# Nanobody replacements against a pentapeptide repeat-containing protein

The target is a pentapeptide repeat-containing protein from Chloroflexota: MANQQHLDLLKQSVHVWNQWRQEHPNILPDLSHSDLSWACLSNADLSGVNLNGVDFTWADLYRANLIKANLSQANLSGADLSGTHLCRANLDGADLNGALLYRANLRDTDLSQTNLQKAVLEETVLN

The starting nanobody binder, numbered sequentially rather than by an antibody scheme: EVQLVESGGGLVQAGGSLRLSCVASGITLERRGLAWYRQPPGNERDWVATIQRGETNYADSVKGRFTVSRDNAKNTLYLQMNSLEPEDTATYYCWDDRDEIWGQGTLVTVSS

Predicted complex (target, then binder):
């Protein structure tokens, strides 16, 4: 379950969150099972974050850093993932139905257990 | 080109009110994560308030006194500041998360 302090920081603003990440590089944030549907998270540094089971339905994740993030079982349906960095992310069981993945970098990411129905994969970097 | 232009700052007595505006050009503010920050003299820029899709969040120091809002028809973000205190003295900036852009700032001075 999400750490409420981490969730509260993210909800303040992406700029505050990113600064906090830079100041505390050894903390692994836990946002698992949180409701972040429709959240405005463009450019957020979510690298390595525990996002297991998170609700990102219709979220704006434009150019977010999700390198090595745990997005297993996450709901990303309808999310804007354009320009995201998803290298080595865990997307096992994730739902990306209808997600926008224009120019997203999915190198080294196993998509075999990921729902990509209706996802927009134009210019997407894949393995 | 994306630009954010703040206005509405000025000199006000403690207990007074001001409304700041941030007018955007080159983007539509609707559905954007937008925030107000302030930089007190000689200090770092501090978060004040955020609006995203209808959820608002405030720093503890301004809760109950400040209200952030958005007028999509005018492409403008507002900060209504009530019950101003001398510690609210700062240059106030608006911020757009998606394009990572600041405005030039507007100075608010609260005299005791």
């Amino acid at each position: 379950m999400a750490n409420q302090q981490h969730l509260d920081l993210l909800k303040q603003s992406v700029h505050v969150w990113n600064q906090w990440r830079q100041e505390h590089p050894n903390i692994l944030p836990d946002l698992s099972h949180s409701d972040l549907s429709w959240a405005c998270l463009s450019n957020a540094d979510l690298s390595g974050v525990n996002l297991n089971g998170v609700d990102f339905t219709w979220a704006d994740l434009y150019r977010a850093n999700l390198i090595k993030a745990n997005l297993s079982q996450a709901n990303l349906s309808g999310a804007d993932l354009s320009g995201t960095h998803l290298c080595r992310a865990n997307l096992d069981g994730a739902d990306l139905n209808g997600a926008l993945l224009y120019r997203a970098n999915l190198r080294d990411t196993d998509l075999s257990q990921t729902n990509l129905q209706k996802a927009v994969l134009e210019e997407t970097v894949l393995n | 080109e994306v630009q954010l232009v703040e206005s509405g700052g000025g000199l006000v007595q403690a207990g007074g009110s001001l409304r700041l505006s941030c007018v955007a050009s080159g983007i539509t503010l609707e559905r954007r994560g937008l925030a107000w920050y302030r930089q007190p003299p000689g200090n770092e820029r501090d978060w004040v308030a955020t609006i995203q899709r209808g959820e608002t969040n405030y720093a503890d120091s301004v809760k109950g006194r400040f209200t952030v809002s958005r007028d999509n028809a005018k492409n403008t973000l507002y900060l209504q500041m009530n019950s101003l205190e001398p510690e609210d003295t700062a240059t106030y900036y608006c911020w757009d998360d998606r394009d990572e852009i600041w405005g030039q700032g507007t100075l608010v001075t609260v005299s005791s």

All structures and effects of sequence changes here come from computer predictions, not measurements.

## 1. Position 33

Is changing the binder's glycine 33 to valine predicted to make the association less stable?

Yes, much less stable, so the starting sequence remains the working design. Gly33, in CDR1, only grazes target Cys40, and the mutant cannot be placed reliably on the target. A branched side chain may not fit where glycine sits.

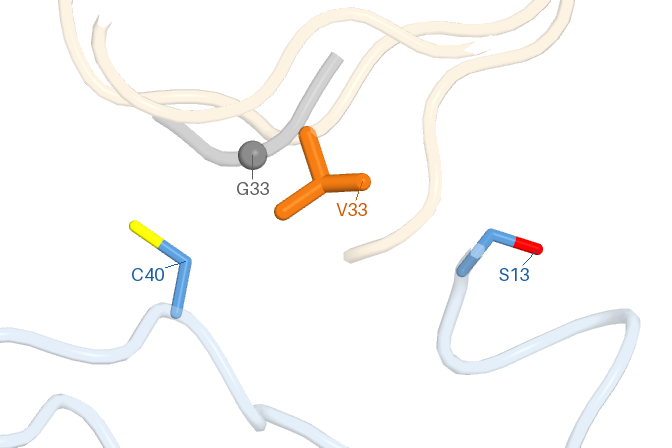
Glycine 33 to valine near target Ser13 and Cys40, with the old residue gray, the new orange and the target's residues blue. These views use one predicted model apiece and draw its polar contacts as dashes; the description keeps to bonds found in a majority of the models.

## 2. Positions 50 and 98

Do threonine 50 to valine and arginine 98 to tyrosine weaken or strengthen the binder's predicted grip?

They weaken it greatly and are dropped. In CDR2, Thr50 hydrogen-bonds to the backbone of target Gln12, while Arg98 in CDR3 forms salt bridges with target Asp60 and Asp80. The mutant has no dependable pose. Valine lacks the hydroxyl and tyrosine the charge, so either loss could matter.

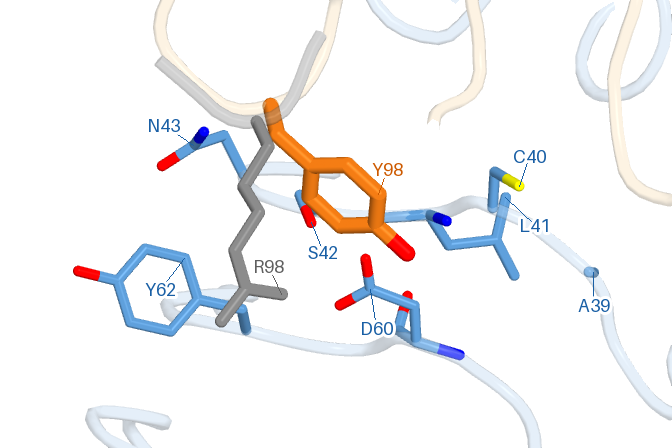
Arginine 98 to tyrosine, overlaid on the earlier pose, near target Ser42, Asn43, Asp60 and Tyr62.

## 3. Position 57

After changing asparagine 57 to tyrosine, how does the binder compare with the working design?

It is predicted to bind better and becomes the working design. Asn57 in CDR2 hardly reaches target Lys11, whereas tyrosine rests against it, and binder Gln52 gains a hydrogen bond to that lysine's backbone. The ring probably suits the long hydrocarbon stretch of the lysine side chain.

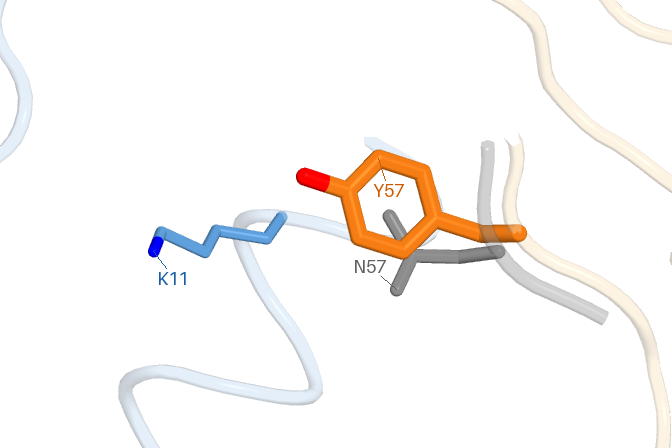
Asparagine 57 to tyrosine beside target Lys11.

## 4. Position 52

Is changing the binder's glutamine 52 to phenylalanine expected to enhance or reduce affinity?

It is expected to reduce it, so glutamine stays. This CDR2 residue trades hydrogen bonds to the backbones of target Lys11 and Cys40 for packing against Lys11, Ala39 and Leu41. Binder Arg53 gains a salt bridge to target Asp35, but here the new contacts apparently do not repay the losses.

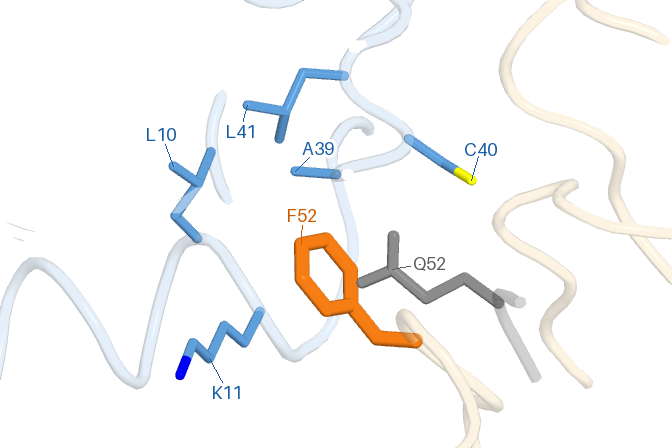
Glutamine 52 to phenylalanine among target Lys11, Ala39, Cys40 and Leu41.

## 5. Positions 50 and 53

In what direction, if any, do the binder replacements threonine 50 to asparagine and arginine 53 to lysine move predicted binding?

Downward, and neither is kept. Asn50 bonds to the target backbone at Lys11 as well as Gln12. Lys53, also in CDR2, stays against target Trp38, leaves Cys40 and bonds to the Ser37 backbone. Binder Gln52, however, loses its bond to target Lys11, so Asn50 may merely take over an existing interaction.

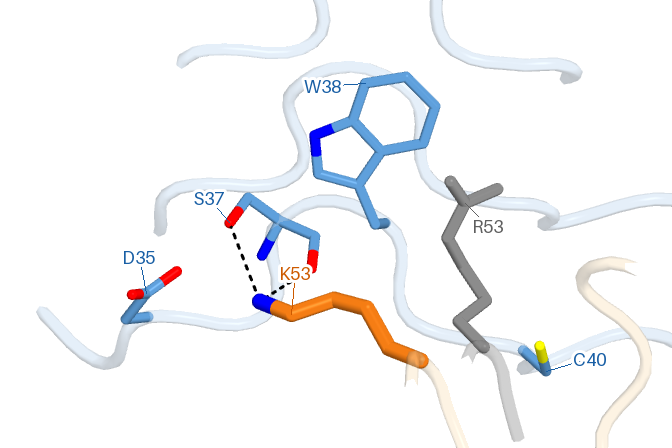
Arginine 53 to lysine near target Asp35, Ser37, Trp38 and Cys40.

## 6. Positions 52 and 53

Do glutamine 52 to phenylalanine and arginine 53 to lysine in the binder make the modelled association less stable?

Yes, and the working design stands. Phe52 lies against target Lys11, Leu36, Ala39 and Leu41, while Lys53 leaves target Trp38 and Cys40 for a salt bridge with Asp35 and a bond to the Ser37 backbone. As in mutant 4, losing glutamine's hydrogen bonds may outweigh the gains.

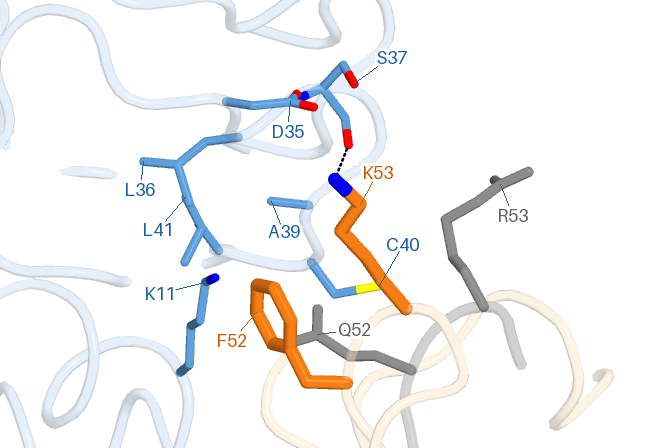
Glutamine 52 to phenylalanine and arginine 53 to lysine near target Lys11, Asp35, Leu36 and Ala39.

## 7. Positions 99 and 100

Do aspartate 99 to glutamate and glutamate 100 to glutamine loosen or tighten the binder's predicted grip?

They tighten it, and both CDR3 replacements are carried forward. Position 99 has no lasting target contact either way, and position 100 touches target Asn43 before and after. The contacts do not explain the gain, though removing a negative charge might help.

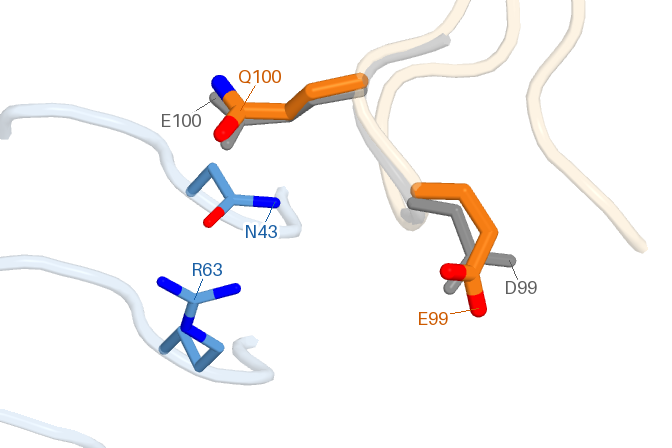
Aspartate 99 to glutamate and glutamate 100 to glutamine with target Asn43 and Arg63.

## 8. Positions 52 and 55

With glutamine 52 to phenylalanine and glutamate 55 to glutamine, how does the binder compare with the working design?

It is predicted to bind far worse and is set aside. No trustworthy pose emerges. Phenylalanine cannot reproduce Gln52's bonds to target Lys11 and Cys40, but Glu55 in CDR2 has no persistent target contact, leaving the size of the drop unexplained.

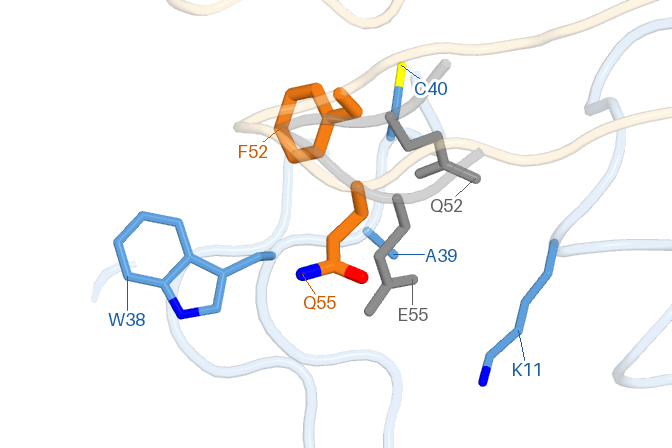
Glutamine 52 to phenylalanine and glutamate 55 to glutamine with target Lys11, Trp38, Ala39 and Cys40.

## 9. Position 50

Is changing only the binder's threonine 50 to asparagine expected to enhance or reduce affinity?

A reduction is expected, so threonine stays. Asparagine keeps the backbone bond to target Gln12 and adds packing there. However, binder Gln52 loses its bond to target Lys11, binder Arg53 approaches that lysine's like charge, and binder Trp95 and Trp102 leave target His15. These wider shifts may outweigh the local gain.

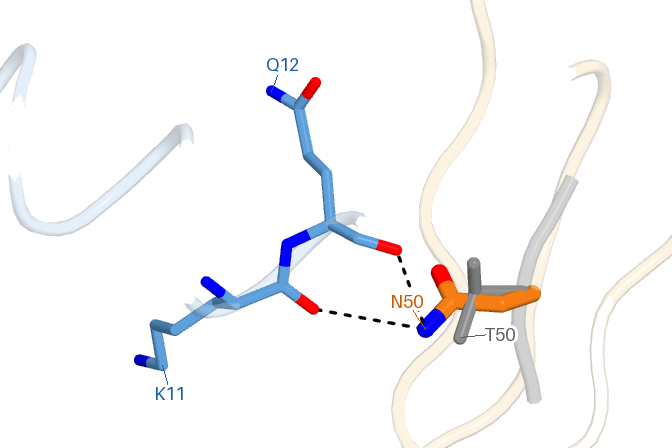
Threonine 50 to asparagine beside target Lys11 and Gln12.

## 10. Positions 55 and 57

Which way, if any, do glutamate 55 to alanine and tyrosine 57 to glycine in the binder move predicted binding?

Sharply downward, and both are discarded. The mutant finds no convincing position on the target. Glycine removes the ring that rests on target Lys11 and may loosen CDR2. Glu55 has no regular contact to lose, but its replacement could contribute too.

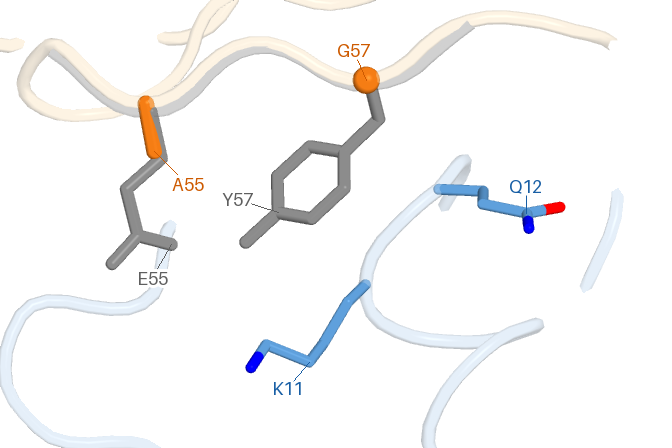
Tyrosine 57 to glycine and glutamate 55 to alanine, overlaid on the earlier pose, with target Lys11 and Gln12.

## 11. Positions 53 and 95

Do the binder replacements arginine 53 to lysine and tryptophan 95 to histidine make the computed association less stable?

No, it becomes more stable, and both join the working design. Lys53 leans on target Trp38 just as arginine does. In CDR3, the smaller His95 only brushes target His15, where tryptophan packs against it. These contacts offer no clear reason for the gain, and neither replacement can be credited alone.

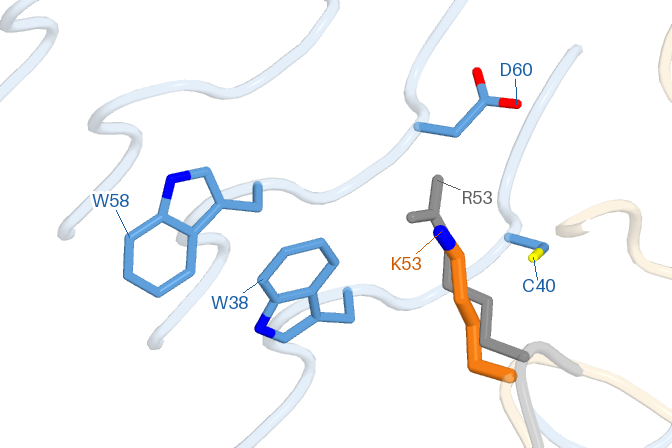
Arginine 53 to lysine near target Trp38, Cys40, Trp58 and Asp60.

## 12. Positions 50 and 56

Do threonine 50 to asparagine and threonine 56 to glycine weaken or strengthen the binder's modelled grip?

They weaken it greatly, leaving the working design unchanged. Asn50 bonds to the backbones of target Lys11 and Gln12, but binder Gln52 loses both its bond to target Lys11 and its packing against Cys40. Position 56 has no steady hold on the target either way, so glycine may act through CDR2 flexibility.

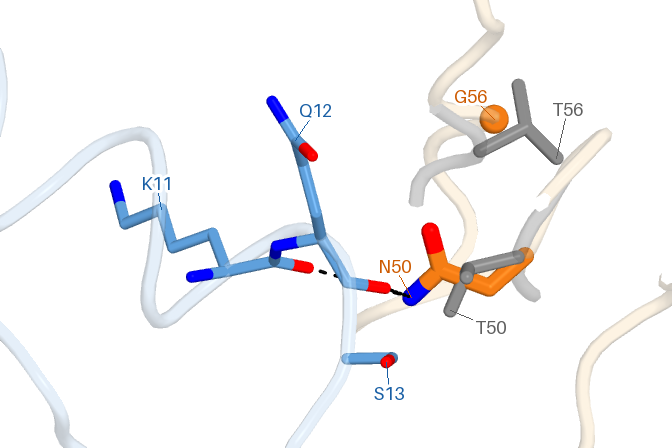
Threonine 50 to asparagine and threonine 56 to glycine with target Lys11, Gln12 and Ser13.

## 13. Positions 50 and 54

Following threonine 50 to asparagine and glycine 54 to aspartate, how does the binder compare with the working design?

Its predicted binding is worse, and it is not adopted. Asn50 retains the backbone bond to target Gln12 and adds packing, while position 54 in CDR2 makes no lasting contact before or after. With no interaction visibly lost, the contacts do not account for the decline.

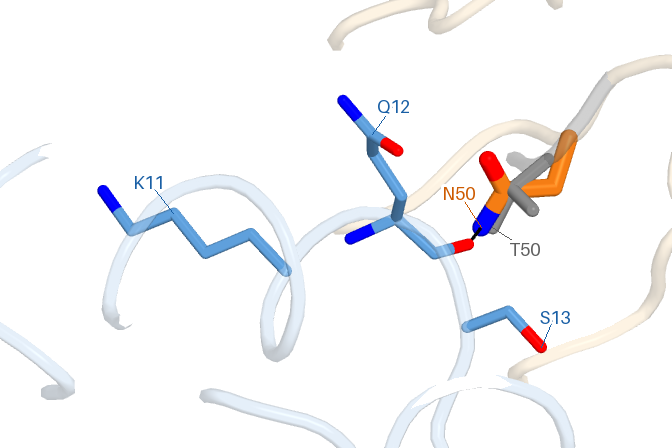
Threonine 50 to asparagine near target Lys11, Gln12 and Ser13.

## 14. Positions 57 and 95

Are tyrosine 57 to tryptophan and histidine 95 to serine expected to enhance or reduce the binder's affinity?

They are expected to reduce it greatly and are dropped. Trp57 covers target Lys11 and Gln12, as tyrosine does. Ser95 loses the light contact with target His15, binder Trp102 also leaves His15, and binder Asp97 stops packing against target Val14. Loosening at this helix is a plausible cause, though the bulkier Trp57 may share the blame.

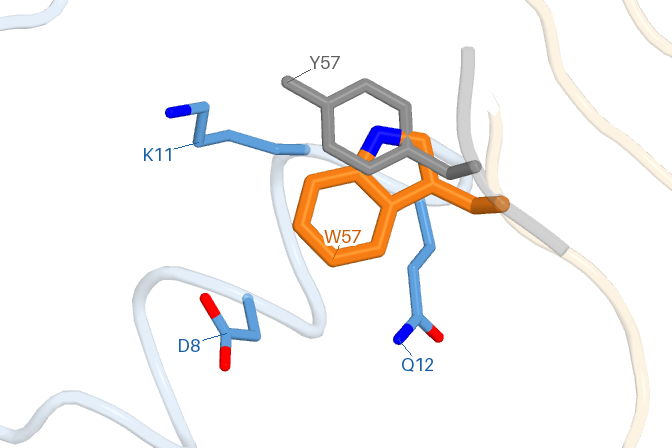
Tyrosine 57 to tryptophan beside target Asp8, Lys11 and Gln12.

## 15. Positions 33, 53, 57 and 98

In what direction do glycine 33 to arginine, lysine 53 to glycine, tyrosine 57 to lysine and arginine 98 to leucine move the binder's predicted affinity?

Far downward, and none is kept. The mutant has no reliable pose. It removes the side chains that meet target Trp38, Asp60 and Asp80, puts a positive charge where tyrosine meets target Lys11, and adds bulk near target Cys40. Any of these could hurt.

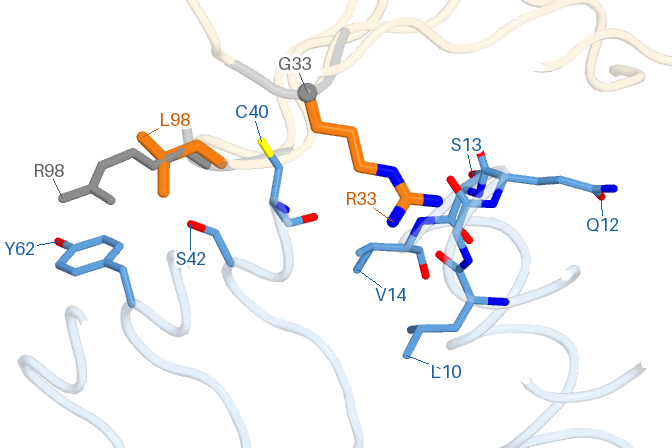
Arginine 98 to leucine and glycine 33 to arginine, overlaid on the earlier pose, near target Ser13, Cys40, Ser42 and Tyr62.

## 16. Positions 34, 50, 52 and 56

Do the binder replacements leucine 34 to threonine, threonine 50 to asparagine, glutamine 52 to phenylalanine and threonine 56 to glycine make the predicted association less stable?

No, it becomes more stable, and all four enter the working design. Phe52 gives up glutamine's hydrogen bonds and settles against target Lys11, Leu36 and Ala39, while Asn50 bonds to the backbones of target Lys11 and Gln12. Binder Lys53 moves from target Trp38 to a salt bridge with Asp35. Positions 34, in CDR1, and 56 still make no steady contact.

This is mutant 12 plus Thr34 and Phe52, so those two together reverse its loss. Asn50 may supply the bond to target Lys11 that Phe52 cannot, but that pairing is not tested alone.

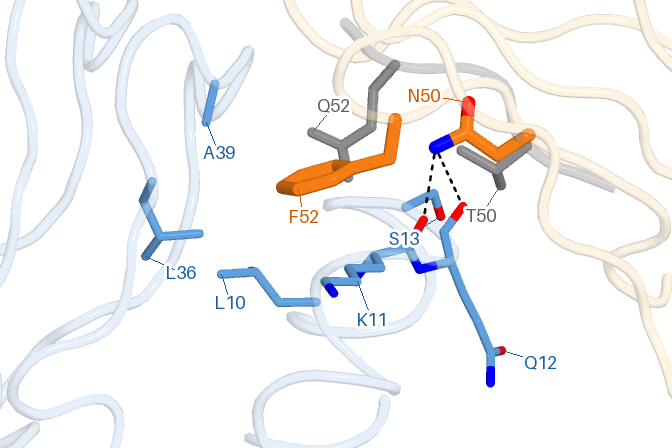
Glutamine 52 to phenylalanine and threonine 50 to asparagine, with the old binder overlaid on the new pose, near target Lys11, Gln12, Leu36 and Ala39.

## 17. Positions 31 and 52

Do arginine 31 to glycine and phenylalanine 52 to leucine weaken or strengthen the binder's computed grip?

They weaken it greatly and are discarded. Arg31 in CDR1 lies on target Trp38 and bonds to the Trp58 backbone, whereas glycine merely skims Cys40. Leu52 trades the ring's packing for glancing contacts, and binder Lys53 loses its bonds to the target backbone at Asp35 and Ser37. Both new residues may be too small for this surface.

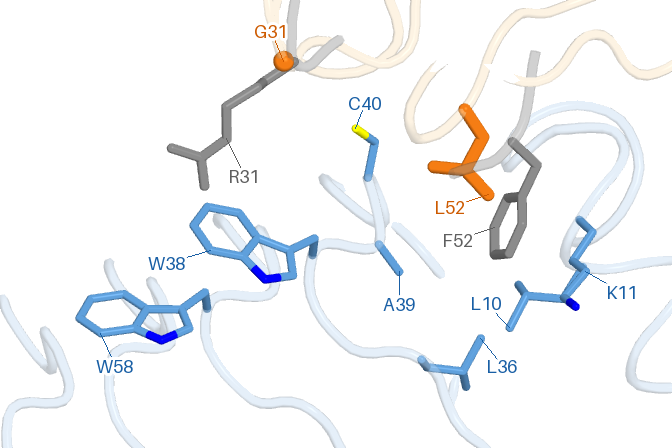
Phenylalanine 52 to leucine and arginine 31 to glycine near target Leu36, Trp38, Ala39 and Trp58.

## 18. Positions 52 and 97

After phenylalanine 52 to valine and aspartate 97 to alanine, how does the binder compare with the working design?

It is predicted to bind far worse, so the working design stands. No pose can be assigned with confidence. Valine probably cannot span target Lys11, Leu36 and Ala39, and alanine lacks the carboxylate with which Asp97, in CDR3, bonds to the backbones of target Val14 and His15.

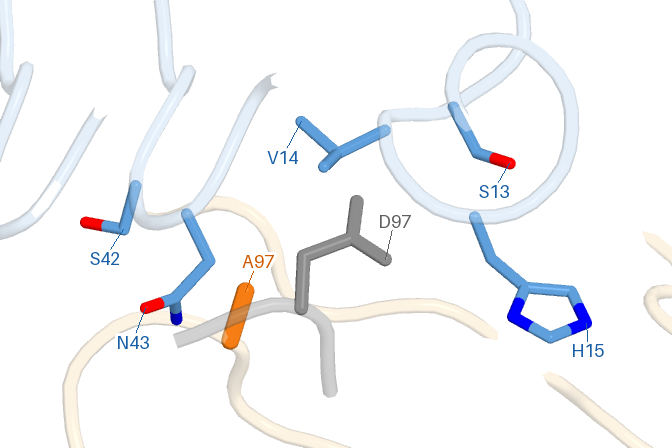
Aspartate 97 to alanine near target Val14, His15 and Asn43.

## What does this target want from a binder?

The best design overall is mutant 16, predicted to bind far better than the start: EVQLVESGGGLVQAGGSLRLSCVASGITLERRGTAWYRQPPGNERDWVANIFKGEGYYADSVKGRFTVSRDNAKNTLYLQMNSLEPEDTATYYCHDDREQIWGQGTLVTVSS

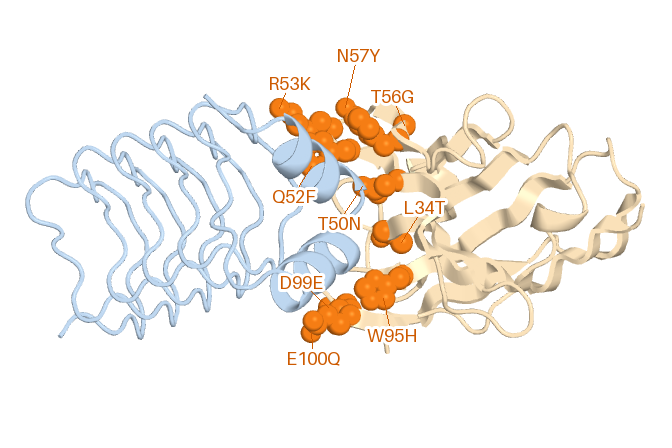
The final complex, with the target pale blue, the binder pale orange and side chains that differ from the start as orange spheres.

At the target's Lys11 to Val16 stretch, the predictions favor aromatic packing combined with hydrogen bonds. In the confidently modelled final interface, the binder's framework residues Tyr37, Trp47 and Trp102 supply rings, as do Tyr57 and His95, while its short polar Asn50 and Asp97 bond to the target backbone. Only Tyr57 shows its benefit as a single replacement.

On the target's loops, the predictions favor long, positive side chains. Binder Arg98 pairs with target Asp60 and Asp80, binder Lys53 pairs with target Asp35, and binder Arg31 covers target Trp38. Binder Gln100 adds a neutral contact with target Asn43. The preference at binder position 52 depends on its neighbours: glutamine does better alongside Thr50, while phenylalanine succeeds in company with Thr34, Asn50 and Gly56.

The predictions disfavor bulk at binder position 33 and introducing Asn50 or Phe52 alone. They also go against mutants that shrink the rings at 52 or 57, put serine at 95, or remove Arg31, Asp97 or Arg98, although each of those warnings rests on replacements made in combination.